Researcher: What surface of the target, an HTH arsR-type domain-containing protein, does this minibinder cover?

Target sequence: MTNIELHQDEASKAAAFLRSLGNEHRLQILCRLASGELNVGELHSTFSLSASAFSQHLAVLREQGLVQCRKEAQTIYYSIKDPDTLRFMQLLKDKFCPELPA

Starting binder: SEEEELELLNMEMSLGIGFDGDKLVIRAVRRRKGEDKEIEEFYVLDDKTGEIYFKRKDDPNPIPLTPKEFLSLINKVAKQQEAINAQ

Backbone model:
């Protein structure tokens, strides 16, 4: 039932994930989140992007189900949603991603 | 390329990603429309050994990949799947 219904959706989701790895900024977002949750301000501060461009990348990652957010008071926090995605990014970050900023 | 994009009009493709033990595996299956032959390819990151490689199902010899080659190839495969899905 569910597995059969998701086969084409699975291919589309896999393609979207792999395309995000090929996008410089979305790869870097995922790499930074591989070490744990970050608030949106901390995450944005490591990029030379406008707030609008940065928010668009986050929206793509949220729509793809790769990241999730939670709100605490006035602060929004992001983390990798899927455990398999997290494991994948942890394997990749030391080989593909720049050092995490202080 | 434009030639590669035009060839995709005649292709069917299935793309999957998962883990096989300590290996991250990206599986791409391609078939030309109207034909029975399938080409099954794997892009693998082996966490146990740290090796990254490409492997075709019917070939016993994996081809090692650098990290840069791996990312380039999986991005290309994803692009192909997206192009086919848009048809």
């Amino acid at each position: 039932m569910t597995n059969i219904e998701l086969h084409q959706d699975e291919a589309s989701k896999a393609a979207a994930f792999l395309r995000s790895l090929g996008n410089e900024h979305r790869l870097q977002i995922l790499c930074r989140l591989a070490s744990g949750e970050l608030n949106v301000g901390e995450l944005h501060s490591t990029f030379s992007l406008s707030a609008s461009a940065f928010s668009q990348h986050l929206a793509v990652l949220r729509e793809q189900g790769l990241v999730q957010c939670r709100k605490e008071a006035q602060t929004i926090y992001y983390s990798i949603k899927d455990p398999d995605t997290l494991r994948f990014m942890q394997l990749l970050k030391d080989k593909f991603c720049p050092e995490l900023p202080a | 390329s434009e030639e590669e994009e035009l060839e995709l009009l005649n292709m069917e493709m299935s793309l999957g990603i998962g883990f096989d033990g300590d290996k991250l595996v990206i599986r791409a299956v391609r078939r030309r429309k109207g034909e029975d032959k399938e080409i099954e390819e794997f892009y693998v990151l082996d966490d146990k050994t740290g090796e990254i490689y490409f492997k075709r199902k019917d070939d016993p010899n994996p081809i090692p990949l650098t990290p840069k080659e791996f990312l380039s190839l999986i991005n290309k495969v994803a692009k192909q799947q997206e192009a086919i899905n848009a048809q």

Modeller: A mostly hydrophobic, helical one. The binder's first strand lays L15, I17 and F19 across target residues including A14, L18 and F88. Its second helix meets target F96 near one end and runs past R19 to S12. Every structure and binding outcome here is a computational prediction, not a measurement.

Researcher: Call the best design so far the parent. Is binding gained or reduced with the binder swap N85→E?

Modeller: Gained, in the prediction, so this becomes the parent. Near the end of the second helix, N85 hydrogen-bonds to target S12, and glutamate does too. Its charged group may suit the serine hydroxyl better, though the contacts show no difference.

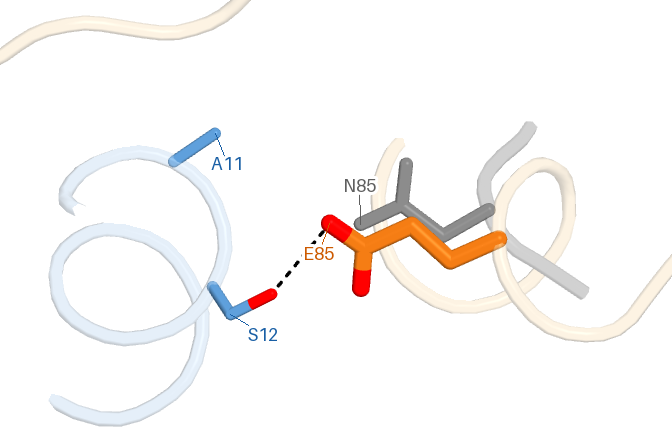
N85→E near target A11 and S12, with the old side chain gray, the new one orange and target residues blue. Dashes in these pictures mark polar contacts in a single prediction; only those that persist from model to model count as bonds in the text.

Researcher: Is L15→Y + F19→M + D47→N deleterious to binding?

Modeller: Yes, it is predicted to be severely so, and the parent stays. In the parent, L15 rests against target A14, A15 and L18, F19 against R87, F88 and L91, and loop residue D47 against L91. The variant cannot be placed reliably. Tyrosine may be too bulky beside the alanines, but this step doesn't separate the swaps.

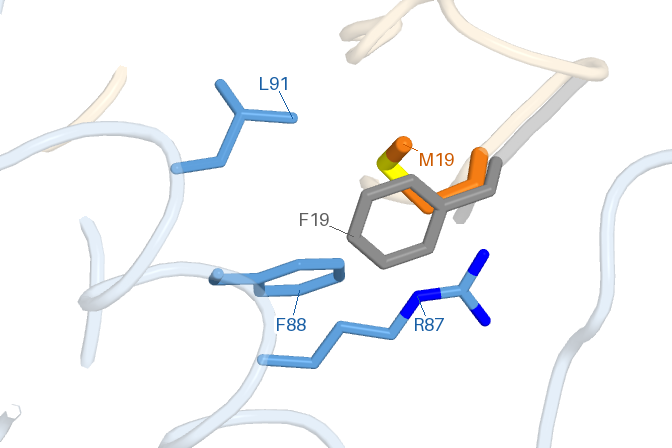
F19→M near target R87, F88 and L91, with the variant laid onto the parent's pose.

Researcher: Can you tell me whether V29→I + L45→V + Q80→E improves or worsens binding?

Modeller: It improves predicted binding, and all three carry forward. On the third strand, the smaller valine keeps leucine's contacts with target L91 and F96. Binder positions 29 and 80 make no consistent contact before or after. Elsewhere, binder I74 now reaches target L21, and E85 settles against S12. The fit may be closer, but no single swap can take the credit.

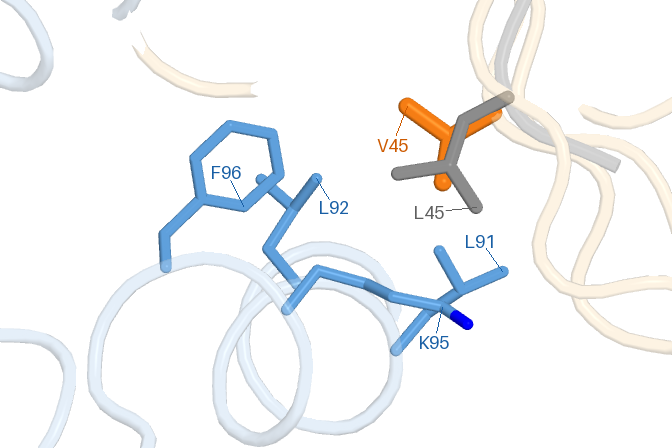
L45→V near target L91, L92, K95 and F96.

Researcher: Is binding gained or reduced with N75→P?

Modeller: Greatly reduced, as modelled, so N75 stays. Its hydrogen bond to target R19 gives way to proline contacts with L21 and G22. Binder G21 gains a backbone hydrogen bond to target R87, but binder L15, F19 and V45 each lose some packing. Lacking a backbone NH, proline probably also distorts the second helix.

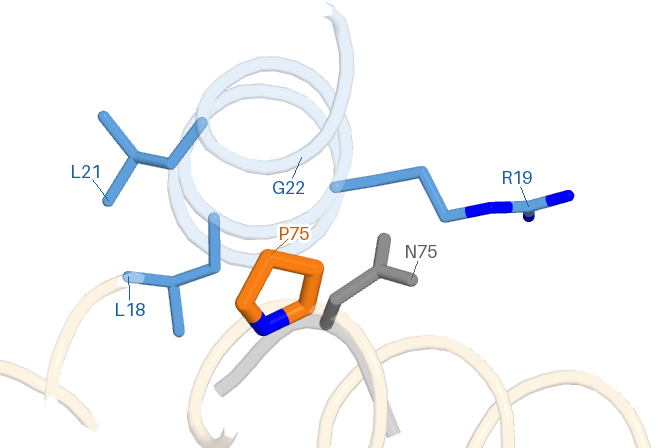
N75→P near target L18, R19, L21 and G22.

Researcher: Is F70→E deleterious to binding?

Modeller: Yes, the predicted loss is large, and the swap is dropped. F70, on the second helix, lies against target F96, whereas the glutamate variant has no dependable binding position. Trading an aromatic partner for a charge probably spoils that hydrophobic patch.

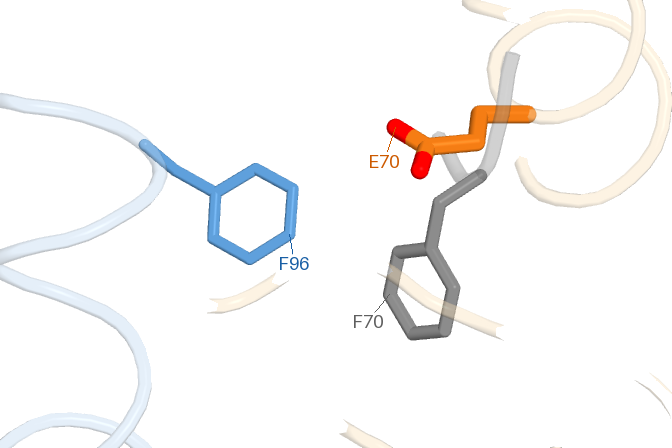
F70→E near target F96, with the variant laid onto the parent's pose.

Researcher: Does L73→D improve or worsen binding?

Modeller: It greatly improves computed binding and joins the parent. Neither residue at this second-helix position touches the target consistently. Yet binder I17 now forms backbone hydrogen bonds with target H7 and Q8, and binder F19 with target E5, so the target's N-terminal segment pairs with the first strand. That pairing plausibly underlies the gain, though the contacts don't explain how aspartate brings it about.

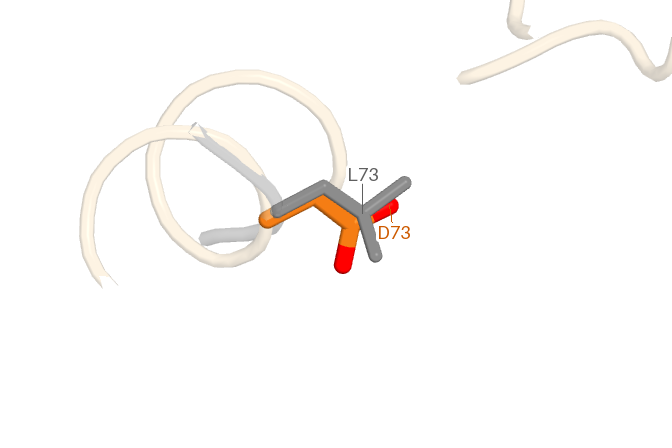
L73→D, with no target residue close enough to be drawn.

Researcher: Is binding gained or reduced with L15→E?

Modeller: Sharply reduced in the prediction, so leucine stays. It sits among target A11, A14, A15 and L18, and with glutamate no trustworthy complex emerges. Those nonpolar side chains offer nothing to offset a buried charge, which is the likely trouble.

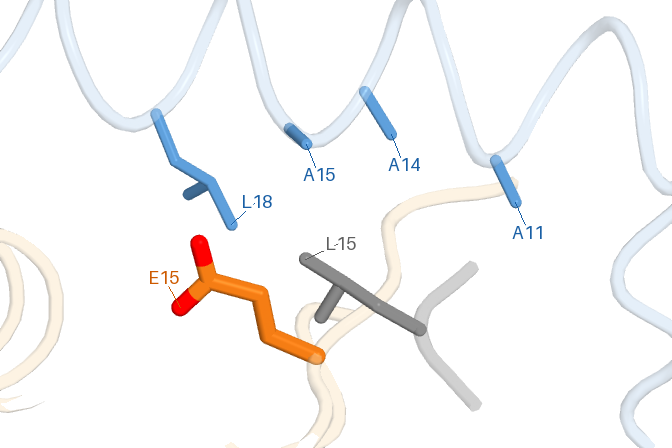
L15→E near target A11, A14, A15 and L18.

Researcher: Is I26→M deleterious to binding?

Modeller: Yes, strongly, as modelled, and the parent stands. Both side chains reach target L18 from the second strand, while binder Y53 loses contact with target M1. Branched isoleucine may support the sheet better than flexible methionine, but the contacts hardly account for so large a drop.

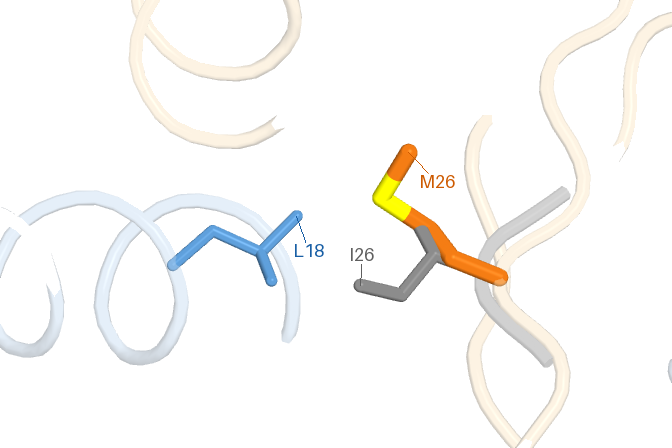
I26→M near target L18.

Researcher: Can you tell me whether I17→V + V45→L + N61→E improves or worsens binding?

Modeller: It worsens predicted binding greatly, and none is kept. Valine at 17 still meets target A14, L18 and F88, but loses F17 and the backbone bonds to H7 and Q8. Binder V45 lies against target L91, L92 and F96, whereas leucine only grazes L92 and K95. Loop position 61 stays out of steady contact.

Binder F19 also loses its bond to target E5, although binder G21 and R27 pick up target R87 and L6, respectively. The lost strand pairing may matter most, but it can't be assigned to one swap.

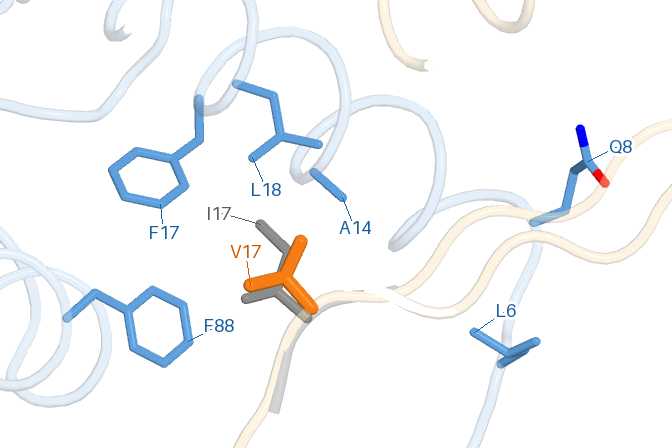
I17→V near target L6, Q8, A14, F17, L18 and F88.

Researcher: Is binding gained or reduced with I17→M + R27→K + D47→S?

Modeller: Much reduced, by the prediction, so the parent remains. Methionine keeps isoleucine's hydrophobic partners but not its backbone bonds to target H7 and Q8. On the second strand, lysine loses arginine's light touch on target I4 and L6, while serine at 47 still meets L91. Binder E82 gains target A15, but binder L15, F19 and F42 lose target A11, H7 and I4, respectively. Together, the swaps seem to loosen the target's N-terminal segment.

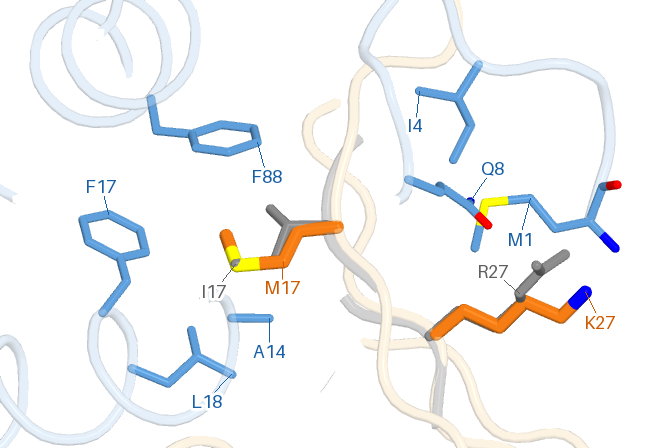
I17→M + R27→K near target M1, I4, Q8, A14, F17, L18 and F88.

Researcher: Is D47→Y deleterious to binding?

Modeller: Yes, the computed penalty is heavy, and aspartate stays. Either residue touches target L91, but with tyrosine, binder I17 loses its backbone bonds to target H7 and Q8, and binder F19 comes off H7. A bulky ring in this loop may disturb the pairing indirectly.

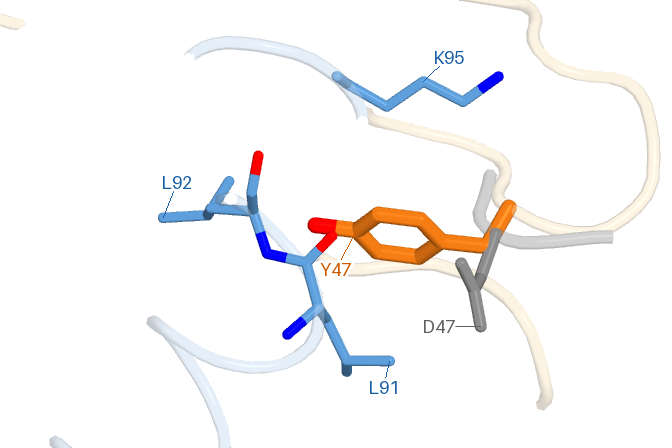
D47→Y near target L91, L92 and K95.

Researcher: Does K79→E improve or worsen binding?

Modeller: It worsens modelled binding, so lysine is kept. K79, on the second helix, lies against target R19 despite their like charges, and glutamate turns that into a salt bridge. However, binder I17 loses its backbone bond to target Q8, and binder V45 trades target L92 for K95. Since binder E82 already pairs with R19, another acid may add too little to offset those shifts.

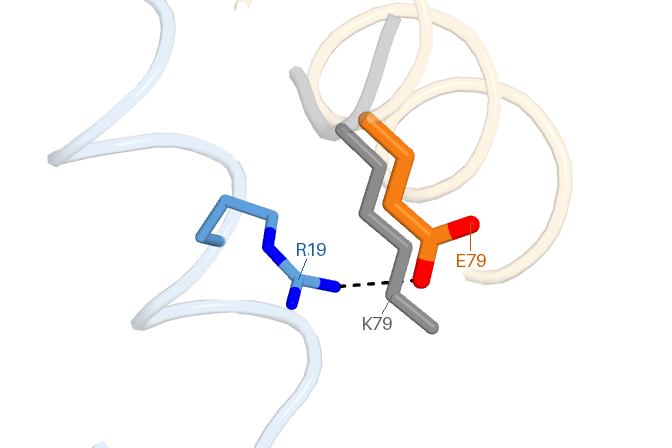
K79→E near target R19.

Researcher: Is binding gained or reduced with L71→I?

Modeller: Neither; it is predicted to be about the same, and the parent is retained. Isoleucine keeps this second-helix position against target F96 and adds L21. The two similar hydrophobic side chains seem to serve equally well.

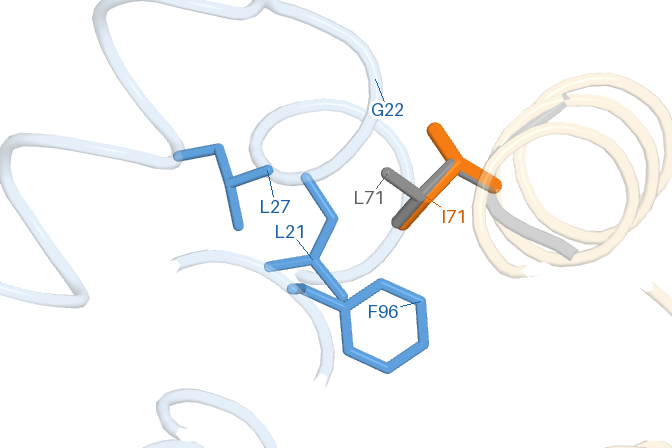
L71→I near target L21, G22, L27 and F96.

Researcher: Is L15→F + F19→M + Y53→L deleterious to binding?

Modeller: Yes, predicted binding falls steeply, and all three are discarded. In the parent, L15 fits the alanine-rich patch by target L18, F19 links target E5 and H7 with R87, F88 and L91, and fourth-strand Y53 touches target M1. The variant's placement is too uncertain to read contacts from. As in the second step, a ring at 15 comes with methionine at 19, so their effects remain entangled.

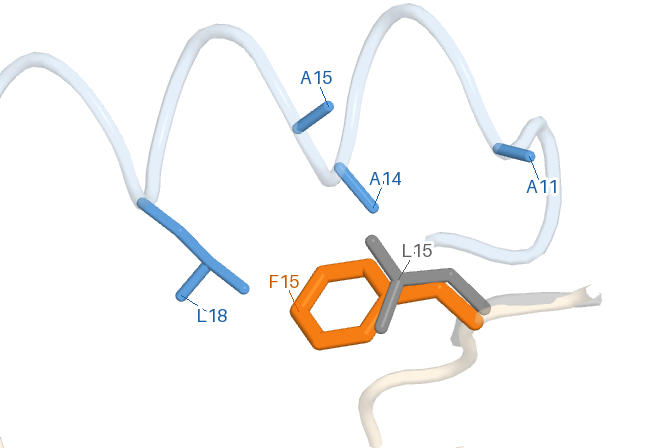
L15→F near target A11, A14, A15 and L18, with the variant laid onto the parent's pose.

Researcher: Can you tell me whether D20→H + D47→Y + E85→D improves or worsens binding?

Modeller: It worsens it greatly in the prediction, leaving the parent in place. First-strand D20 brushes target M1 through I4, while histidine makes no lasting contact. Tyrosine at 47 still meets target L91, and aspartate at 85 hydrogen-bonds to target S12, where glutamate rests against it. The backbone pairing with target E5, H7 and Q8 disappears. D47→Y could suffice, given its effect alone, but the others may contribute.

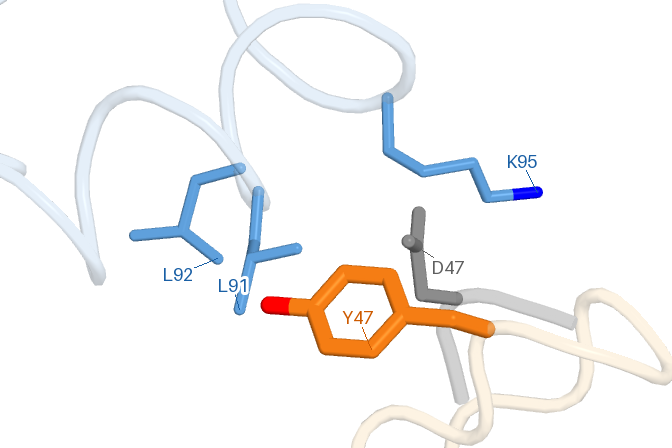
D47→Y near target L91, L92 and K95.

Researcher: Is binding gained or reduced with F19→N?

Modeller: Heavily reduced, as computed, so phenylalanine stays. Asparagine gives up the backbone bond to target E5 and the packing with H7, R87, F88 and L91, touching M1 instead. The binder shifts: its L15 leaves the target's alanines, while its M11 meets target L18 and its M13 meets A14 and F17. The large hydrophobic ring probably helps hold the binder in register.

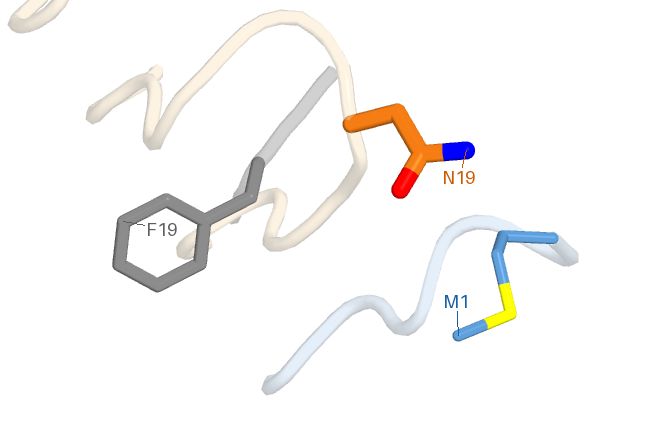
F19→N near target M1, with the parent laid onto the new pose.

Researcher: Which design comes out best overall?

Modeller: The one carrying V29→I + L45→V + L73→D + Q80→E + N85→E. It is predicted to bind far better than the start, and its interface is modelled with confidence.

Final binder: SEEEELELLNMEMSLGIGFDGDKLVIRAIRRRKGEDKEIEEFYVVDDKTGEIYFKRKDDPNPIPLTPKEFLSDINKVAKEQEAIEAQ

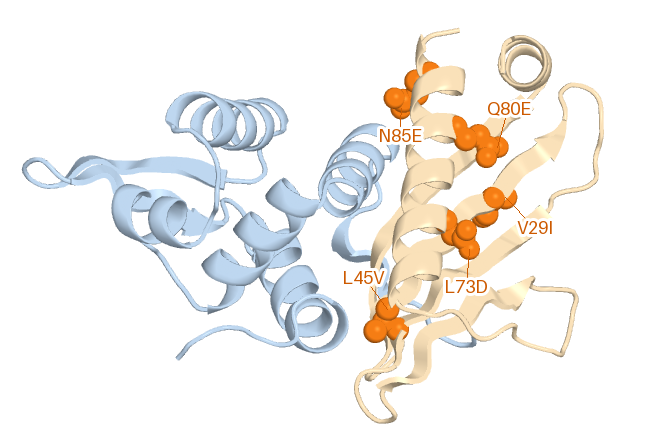
The whole final complex, with the target pale blue, the binder pale orange and side chains that differ from the start as orange spheres.

Researcher: What does this target want from a binder?

Modeller: The predictions favor a first strand whose backbone pairs with target E5, H7 and Q8 while its side chains cover the helices: leucine at 15, isoleucine at 17 and phenylalanine at 19. Binder I26 adds to the cover of target L18, while V45, F70 and either leucine or isoleucine at 71 gather around target F96. At the polar edge, they favor binder N75 and E82 against target R19, and E85 by S12. They also favor aspartate at binder positions 47 and 73, although 73 has no steady target contact.

They argue against glutamate at binder 15 or 70, asparagine at 19, methionine at 26, tyrosine at 47 and proline at 75. Even a new salt bridge, as with K79→E, can accompany weaker predicted binding, so judge each swap by the whole interface, especially the strand pairing.